Engineer: The target is the bacterial [ribosomal protein bS18]-alanine N-acetyltransferase: MLPEHLDEVLKIEEVSFPSPWKKQTYLNELLFNNFAHYFVCMLKGSVIGYMGMWIVIDEGHITTIAVAPEYRGKRIAEKMLNFAADYAKKWGAVKLVLEVRVSNLSAQKLYRRMGFKNIGIRKEYYSDSREDAIVMLKPIGNIDEEN

The starting design is a 74-residue minibinder: MSPEERRREEIRQRLLPIAIRMLLKLMAQGYRPNEATFQKAKRETDLTGEERRNWNSLKRGVKGWIRREYGIPR

Structure prediction before any mutation:
């Protein structure tokens, strides 16, 4: 993901999330967060999806994932999650972690199918509704005993 | 909390800001924030034997610090 992708990313962002990130949030991640890795999924020169994660020591923490509405149901999110796992593994991560809304049953089903398991709850995590988040973890390598 | 658990927590609280600073210093030199760099930070920090045994337990705290520093839930 580059700054020139952000106009297309923000169009998907605004229709994908109840509290969409602003352009400046993405710029801060791209330019000033040395833990952050953001990717676009391209089709014929257009952004059709994106994802981002922080890679810290042994963990890839997925911060965002979205698919343009017209490309949903085509396993694009699944392909992006497989890419994230492979990329994080090359960086030395042994697990992926994410948060998902308790109400987002379709995303939870996708993540379970992809090998994520519920490991906890962050109470009132989402600022818009004060909705709880389910924390999910997928092993992608040998997990250290400290974890 | 047992005296032993209290001592380990005190060691972790003292070492956590040191580990974060060392990780950021190595990243500024071009190192990736991966497991190898975290172990390099351990080797480059002047640690007692007890502190060395507690170093790997700092990973959770470092990840927690990153979430607080950069996290914006939506």

Where do they meet?

Analyst: The binder's helices and the loop around its Pro33 cover a hydrophobic patch formed by target Phe35, Trp54, Val56 and Ile57, bordered by the acidic Asp58 and Glu59. The binder's tail reaches target Glu13, Phe17 and Trp21. These structures and all the binding effects, however plausible, are computed rather than measured.

Engineer: Call the best design so far the parent, and compare each variant with it. What do L24M, M27K and I72F do?

Analyst: They are predicted to impair binding severely. In the parent, binder Leu24 and Met27 rest on target Phe35, and binder Ile72 on target Trp21 and Thr25. The variant has no reliable pose. A charge beside an aromatic patch or extra bulk in the tail could be responsible, but the effects cannot be separated.

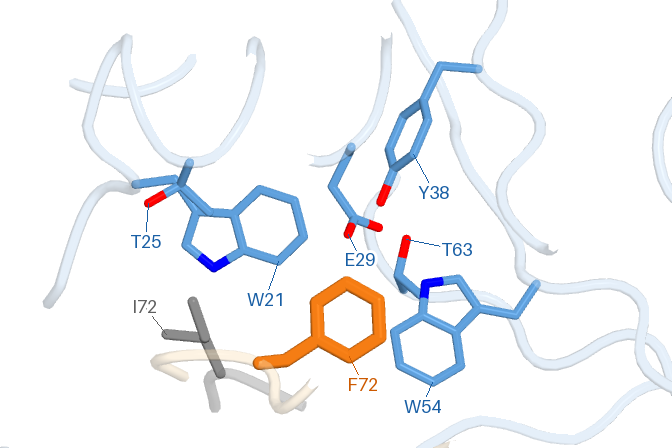
I72F near target Trp21, Thr25 and Trp54, with the old side chain gray, the new one orange and target residues blue. Here and below, any dashes link polar atoms that lie close in one sampled model; the text counts only contacts that most of the models share.

Engineer: What about N34Y alone?

Analyst: Predicted affinity rises. Binder Asn34 only grazes target Ile57 and Trp91, whereas tyrosine in this loop position packs against target His37, Ile55 and Trp91. The ring probably covers a largely nonpolar surface that the short amide hardly reaches. This variant becomes the parent.

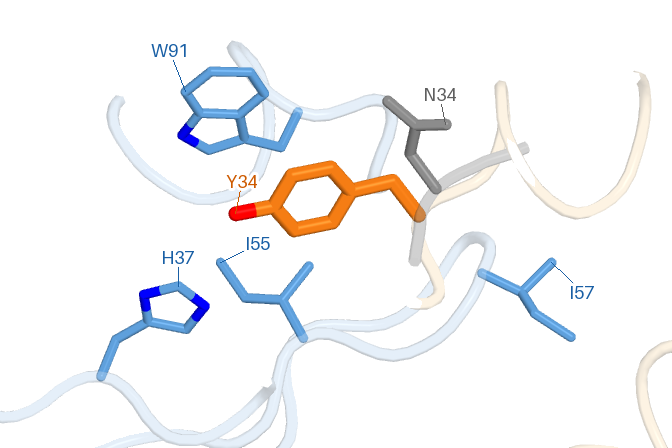
N34Y with target His37, Ile55, Ile57 and Trp91.

Engineer: And E35Q, in helix 2?

Analyst: The modelled interface deteriorates. Glutamine keeps the backbone hydrogen bond to target Ile57 and removes a negative charge near target Asp58, which looks helpful. Binder Lys59 even gains a salt bridge to that aspartate, though binder Tyr34 loses target His37. The contacts do not clearly explain the result.

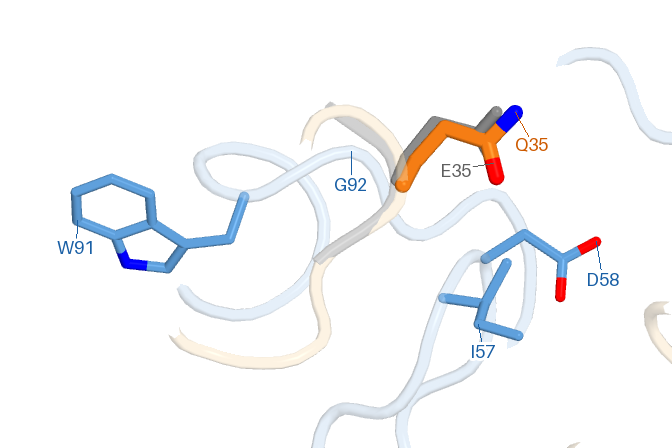
E35Q beside target Ile57, Asp58 and Gly92.

Engineer: Suppose E35Q comes with R32P and Y34E.

Analyst: That brings a large predicted loss, and the binder cannot be placed with confidence. Proline cannot supply the hydrogen bond from binder Arg32 to the backbone of target Asn34, and glutamate replaces the ring lying on target Trp91 with a charge. Either could add to the cost of E35Q.

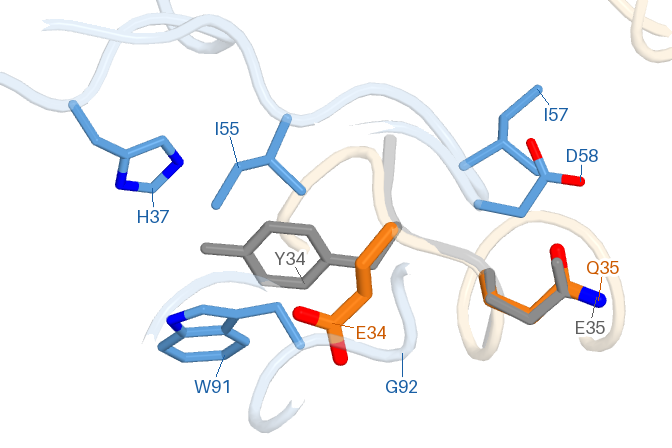
E35Q and Y34E with target His37, Ile55, Ile57 and Trp91.

Engineer: How do R32K, Y34N and N54F fare?

Analyst: Predicted affinity falls. Binder Lys32 touches target Trp91 but lacks the arginine's hydrogen bond, and binder position 54 makes no lasting contact either way. Restoring Asn34 to the binder gives up the tyrosine's packing, the likeliest cause given the result for N34Y alone.

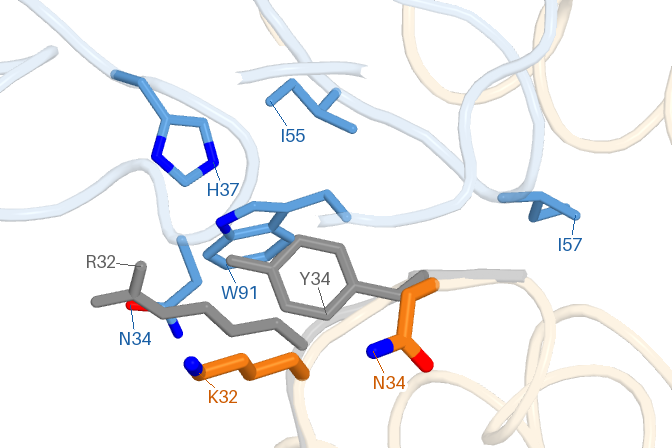
Y34N and R32K near target Asn34, His37, Ile55 and Trp91.

Engineer: What happens with R74K, at the binder's C terminus?

Analyst: Predicted affinity decreases sharply, and no dependable pose remains. Binder Arg74 forms a salt bridge with target Glu13 while lying against target Phe17 and Trp21. Lysine keeps the charge, so the site seems to favor arginine's flat guanidinium group, which can stack on rings and donate several hydrogen bonds.

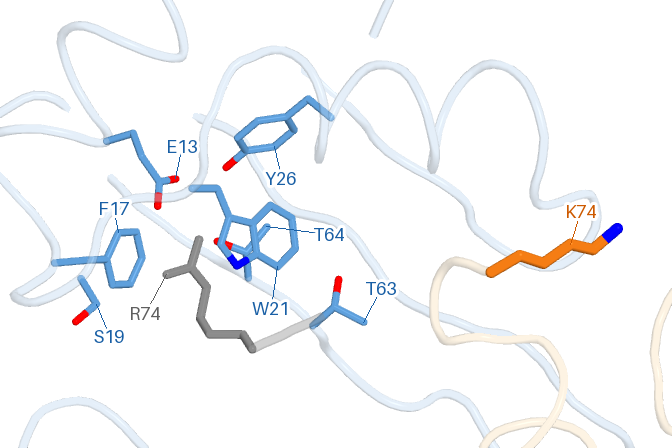
R74K laid onto the parent's pose, among target Glu13, Phe17 and Trp21.

Engineer: Take R32E, E35W and K63Q together.

Analyst: They are predicted to impair binding. Binder Glu32 loses contact with the target, while binder Trp35 retains the backbone bond to target Ile57. In helix 3, binder Gln63 trades salt bridges with target Asp58 and Glu59 for hydrogen bonds. Weaker charge pairing may contribute, but no mutation is isolated.

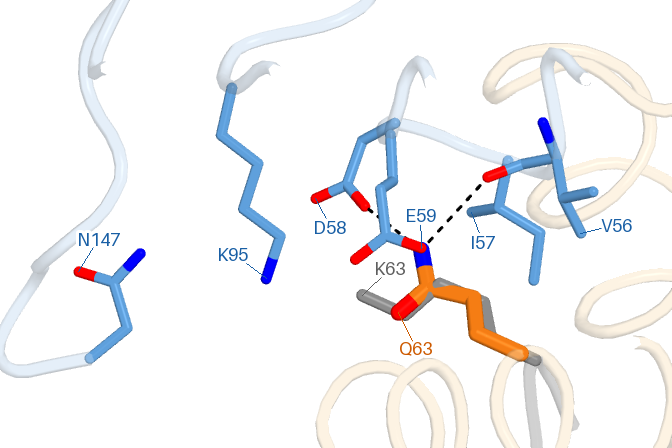
K63Q with target Val56, Asp58, Glu59 and Lys95.

Engineer: What about K59R, K63Y and I66V, all in helix 3?

Analyst: The modelled interface improves, and all three pass into the parent. Binder Arg59 keeps the lysine's packing on target Ile57 and adds salt bridges to target Asp58 and Asp144. Binder Tyr63 gives up its predecessor's salt bridges but lies against target Val56, Glu59 and Lys95, hydrogen-bonds to Asp58 and removes a positive charge near Lys95. Binder Val66 adds target Trp54 to the contacts with Phe35 and Val56. Any of these could help.

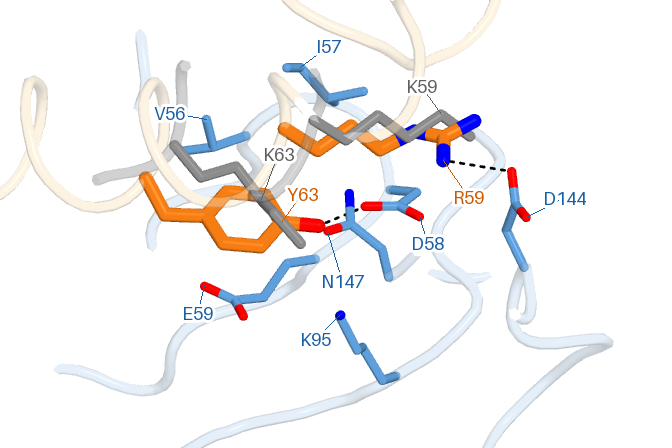
K63Y and K59R with target Val56, Asp58, Glu59, Lys95 and Asp144.

Engineer: How does the tail respond to I72M, P73M and R74F?

Analyst: With a steep predicted loss and no trustworthy pose. In the parent, Ile72 touches target Trp21, Glu29 and Trp54, and Pro73 touches target Tyr125. Phenylalanine cannot replace the salt bridge from binder Arg74 to target Glu13, a plausible cause, although its neighbors change too.

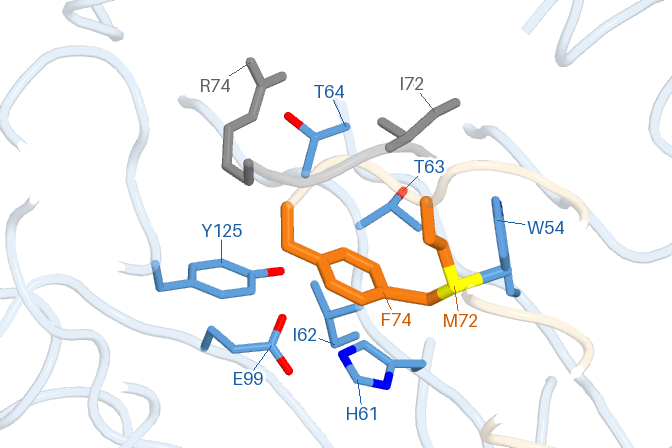
R74F and I72M with target Trp54, His61, Thr64 and Tyr125.

Engineer: And R67T by itself?

Analyst: Predicted affinity falls a long way. Binder Arg67 extends from helix 3 to target His61, whereas threonine only brushes target Trp54. Binder Tyr63 also loses its hydrogen bond to target Asp58 and its packing on Lys95. The arginine's reach apparently outweighs any repulsion from target Arg122, and threonine is also less suited to a helix.

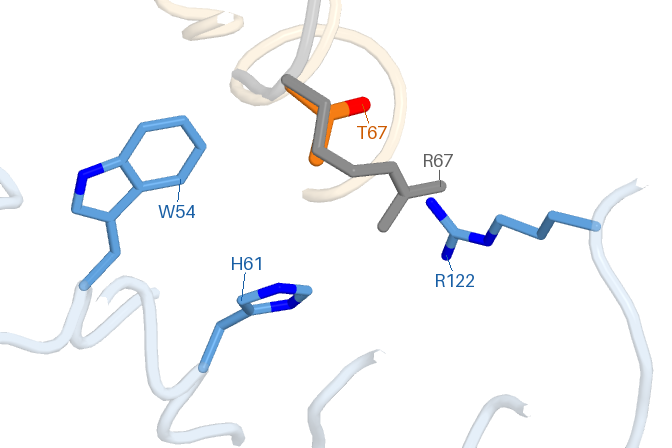
R67T beside target Trp54, His61 and Arg122.

Engineer: What comes of R21A, R60Y and I72V?

Analyst: A predicted gain, making this the new parent. Binder position 21 has no stable target contact, and position 60 only skims the surface before and after. Binder Val72 stays on target Trp21, exchanging Glu29 and Trp54 for Thr25. Binder Arg59 gains packing on target Asp58 but loses its bridge to Asp144. These small shifts offer no clear explanation.

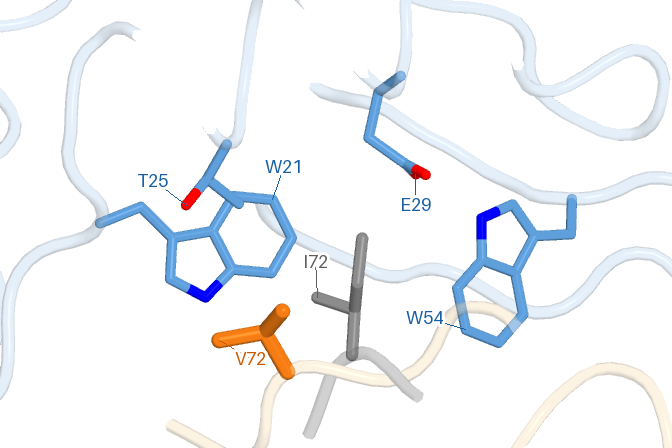
I72V with target Trp21, Thr25, Glu29 and Trp54.

Engineer: How about S57Y, Y63K and P73Y?

Analyst: Predicted affinity decreases. Binder Tyr57 loses the serine's contact with target Asn147, while binder Tyr73 gains target Tyr125. Binder Lys63 recovers salt bridges to target Asp58 and Glu59, but puts a like charge beside target Lys95, where tyrosine packs and hydrogen-bonds. That suggests tyrosine is the better fit, without isolating it.

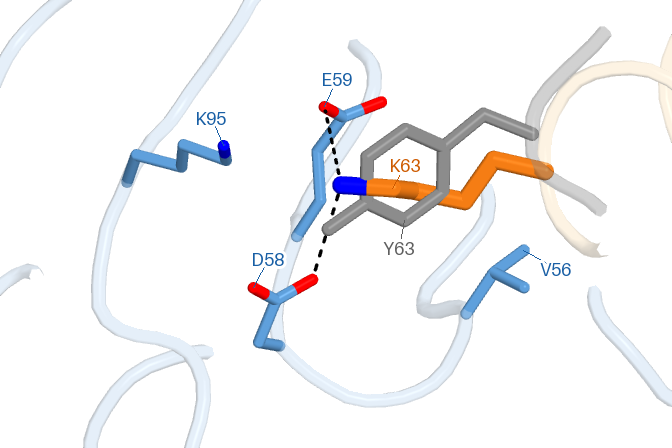
Y63K among target Val56, Asp58, Glu59 and Lys95.

Engineer: What does R59Y do alone?

Analyst: It is predicted to impair binding greatly, leaving the binder's placement uncertain. Binder Arg59 lies along target Ile57 and pairs with target Asp58. The earlier lysine also supports a pose, so this position probably needs a flexible, positive side chain more than a neutral ring.

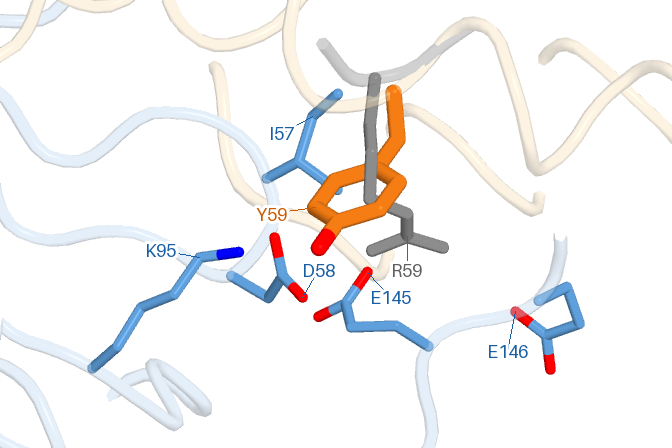
R59Y laid onto the parent's pose, near target Ile57, Asp58 and Lys95.

Engineer: Consider I18K, Y63R and V72P.

Analyst: The modelled interface deteriorates markedly. Binder Arg63 bridges to target Asp58 and Glu59 but sits near the positive Lys95, and binder Arg59 loses its own bridge. Binder Pro72 gives up the valine's packing on target Trp21 and Thr25. Binder position 18 makes no steady target contact, though lysine there might disturb the fold. The blame may be shared.

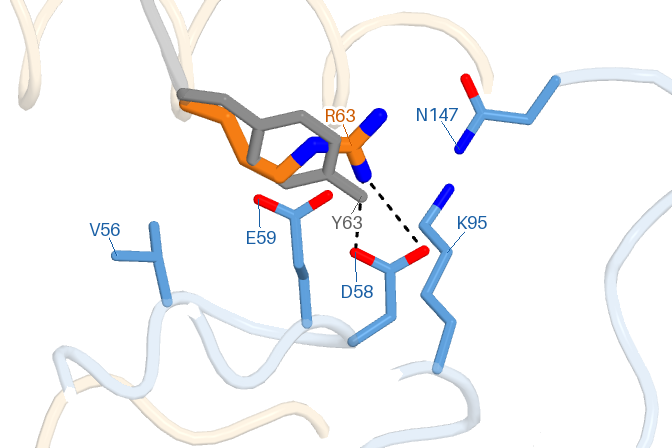
Y63R with target Val56, Asp58, Glu59 and Lys95.

Engineer: And P33L, E35W and R74F?

Analyst: Predicted affinity falls, and the pose shifts. Binder Leu33 and Trp35 keep the backbone bonds to target Ile57 and add packing nearby. Binder Phe74 leaves the arginine's site at target Glu13 for Trp54, Val56, Glu59 and His61. The new contacts seem not to make up for those lost.

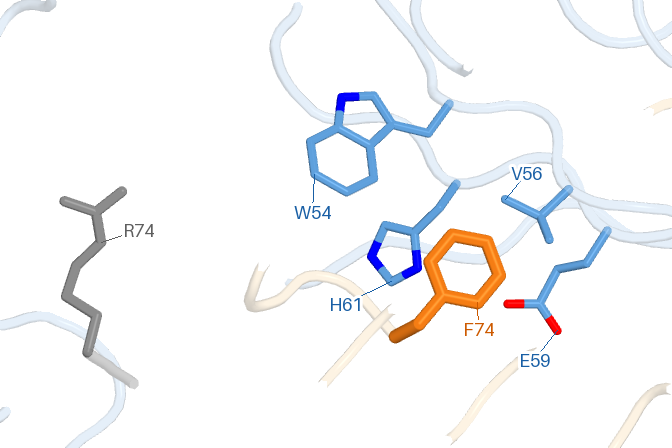
R74F with the parent laid onto the new pose, near target Trp54, Val56, Glu59 and His61.

Engineer: What is the effect of L23V, E35F and R74N?

Analyst: A large predicted loss, with no convincing placement. In the parent, Leu23 hardly meets target Phe35, and Glu35 holds target Ile57 through backbone bonding and packing. Asparagine at binder position 74 lacks the length and charge to bridge to target Glu13, making it a likely contributor.

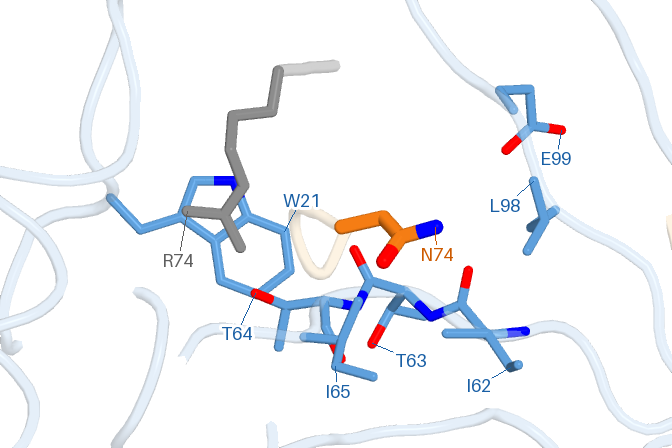
R74N laid onto the parent's pose, with target Trp21, Thr63, Thr64 and Glu99.

Engineer: What about E35D, Y63I and R74E?

Analyst: Predicted affinity decreases drastically, and again no pose is reliable. Binder Asp35 retains a negative charge, and binder Ile63 cannot make the tyrosine's hydrogen bonds to target Asp58 and Lys95. Binder Glu74 would face target Glu13 if the tail stayed put, so repulsion may add to the damage.

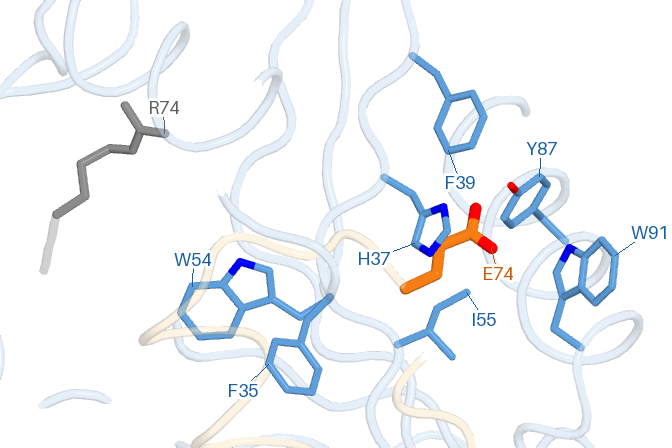
R74E laid onto the parent's pose, with target Phe35, His37, Trp54 and Trp91.

Engineer: Which design ranks highest overall?

Analyst: The one carrying R21A, N34Y, K59R, R60Y, K63Y, I66V and I72V. Its interface is modelled with confidence, and its predicted binding is far better than that of the starting design.

Its sequence is: MSPEERRREEIRQRLLPIAIAMLLKLMAQGYRPYEATFQKAKRETDLTGEERRNWNSLRYGVYGWVRREYGVPR

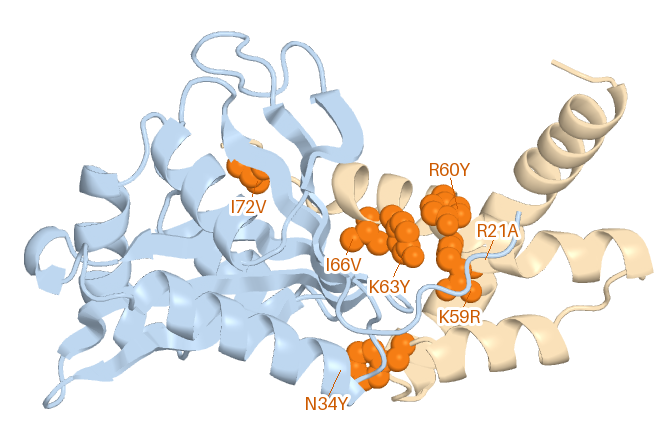
The whole final complex, with the target pale blue, the binder pale orange and side chains that differ from the start as orange spheres.

Engineer: So what does this target want from a binder?

Analyst: The predictions favor nonpolar cover for target Phe35, Trp54, Val56 and Ile57, supplied by binder Met27, Pro33, Phe38, Val62, Trp65, Val66 and Tyr70, with backbone bonds from binder positions 33 and 35 to target Ile57. Single mutations give the firmest preferences: tyrosine at binder position 34 against target Ile55 and Trp91, glutamate over glutamine at 35, and arginines at 59, 67 and 74, reaching target Asp58, His61 and Glu13 respectively. Binder Tyr63 and Val72 are favored too, though only in combinations.

The predictions argue against replacing binder Arg74, even with lysine, shortening Arg67, putting a ring at 59 or removing the one at 34. Less certainly, they disfavor a positive charge at binder position 63, beside target Lys95.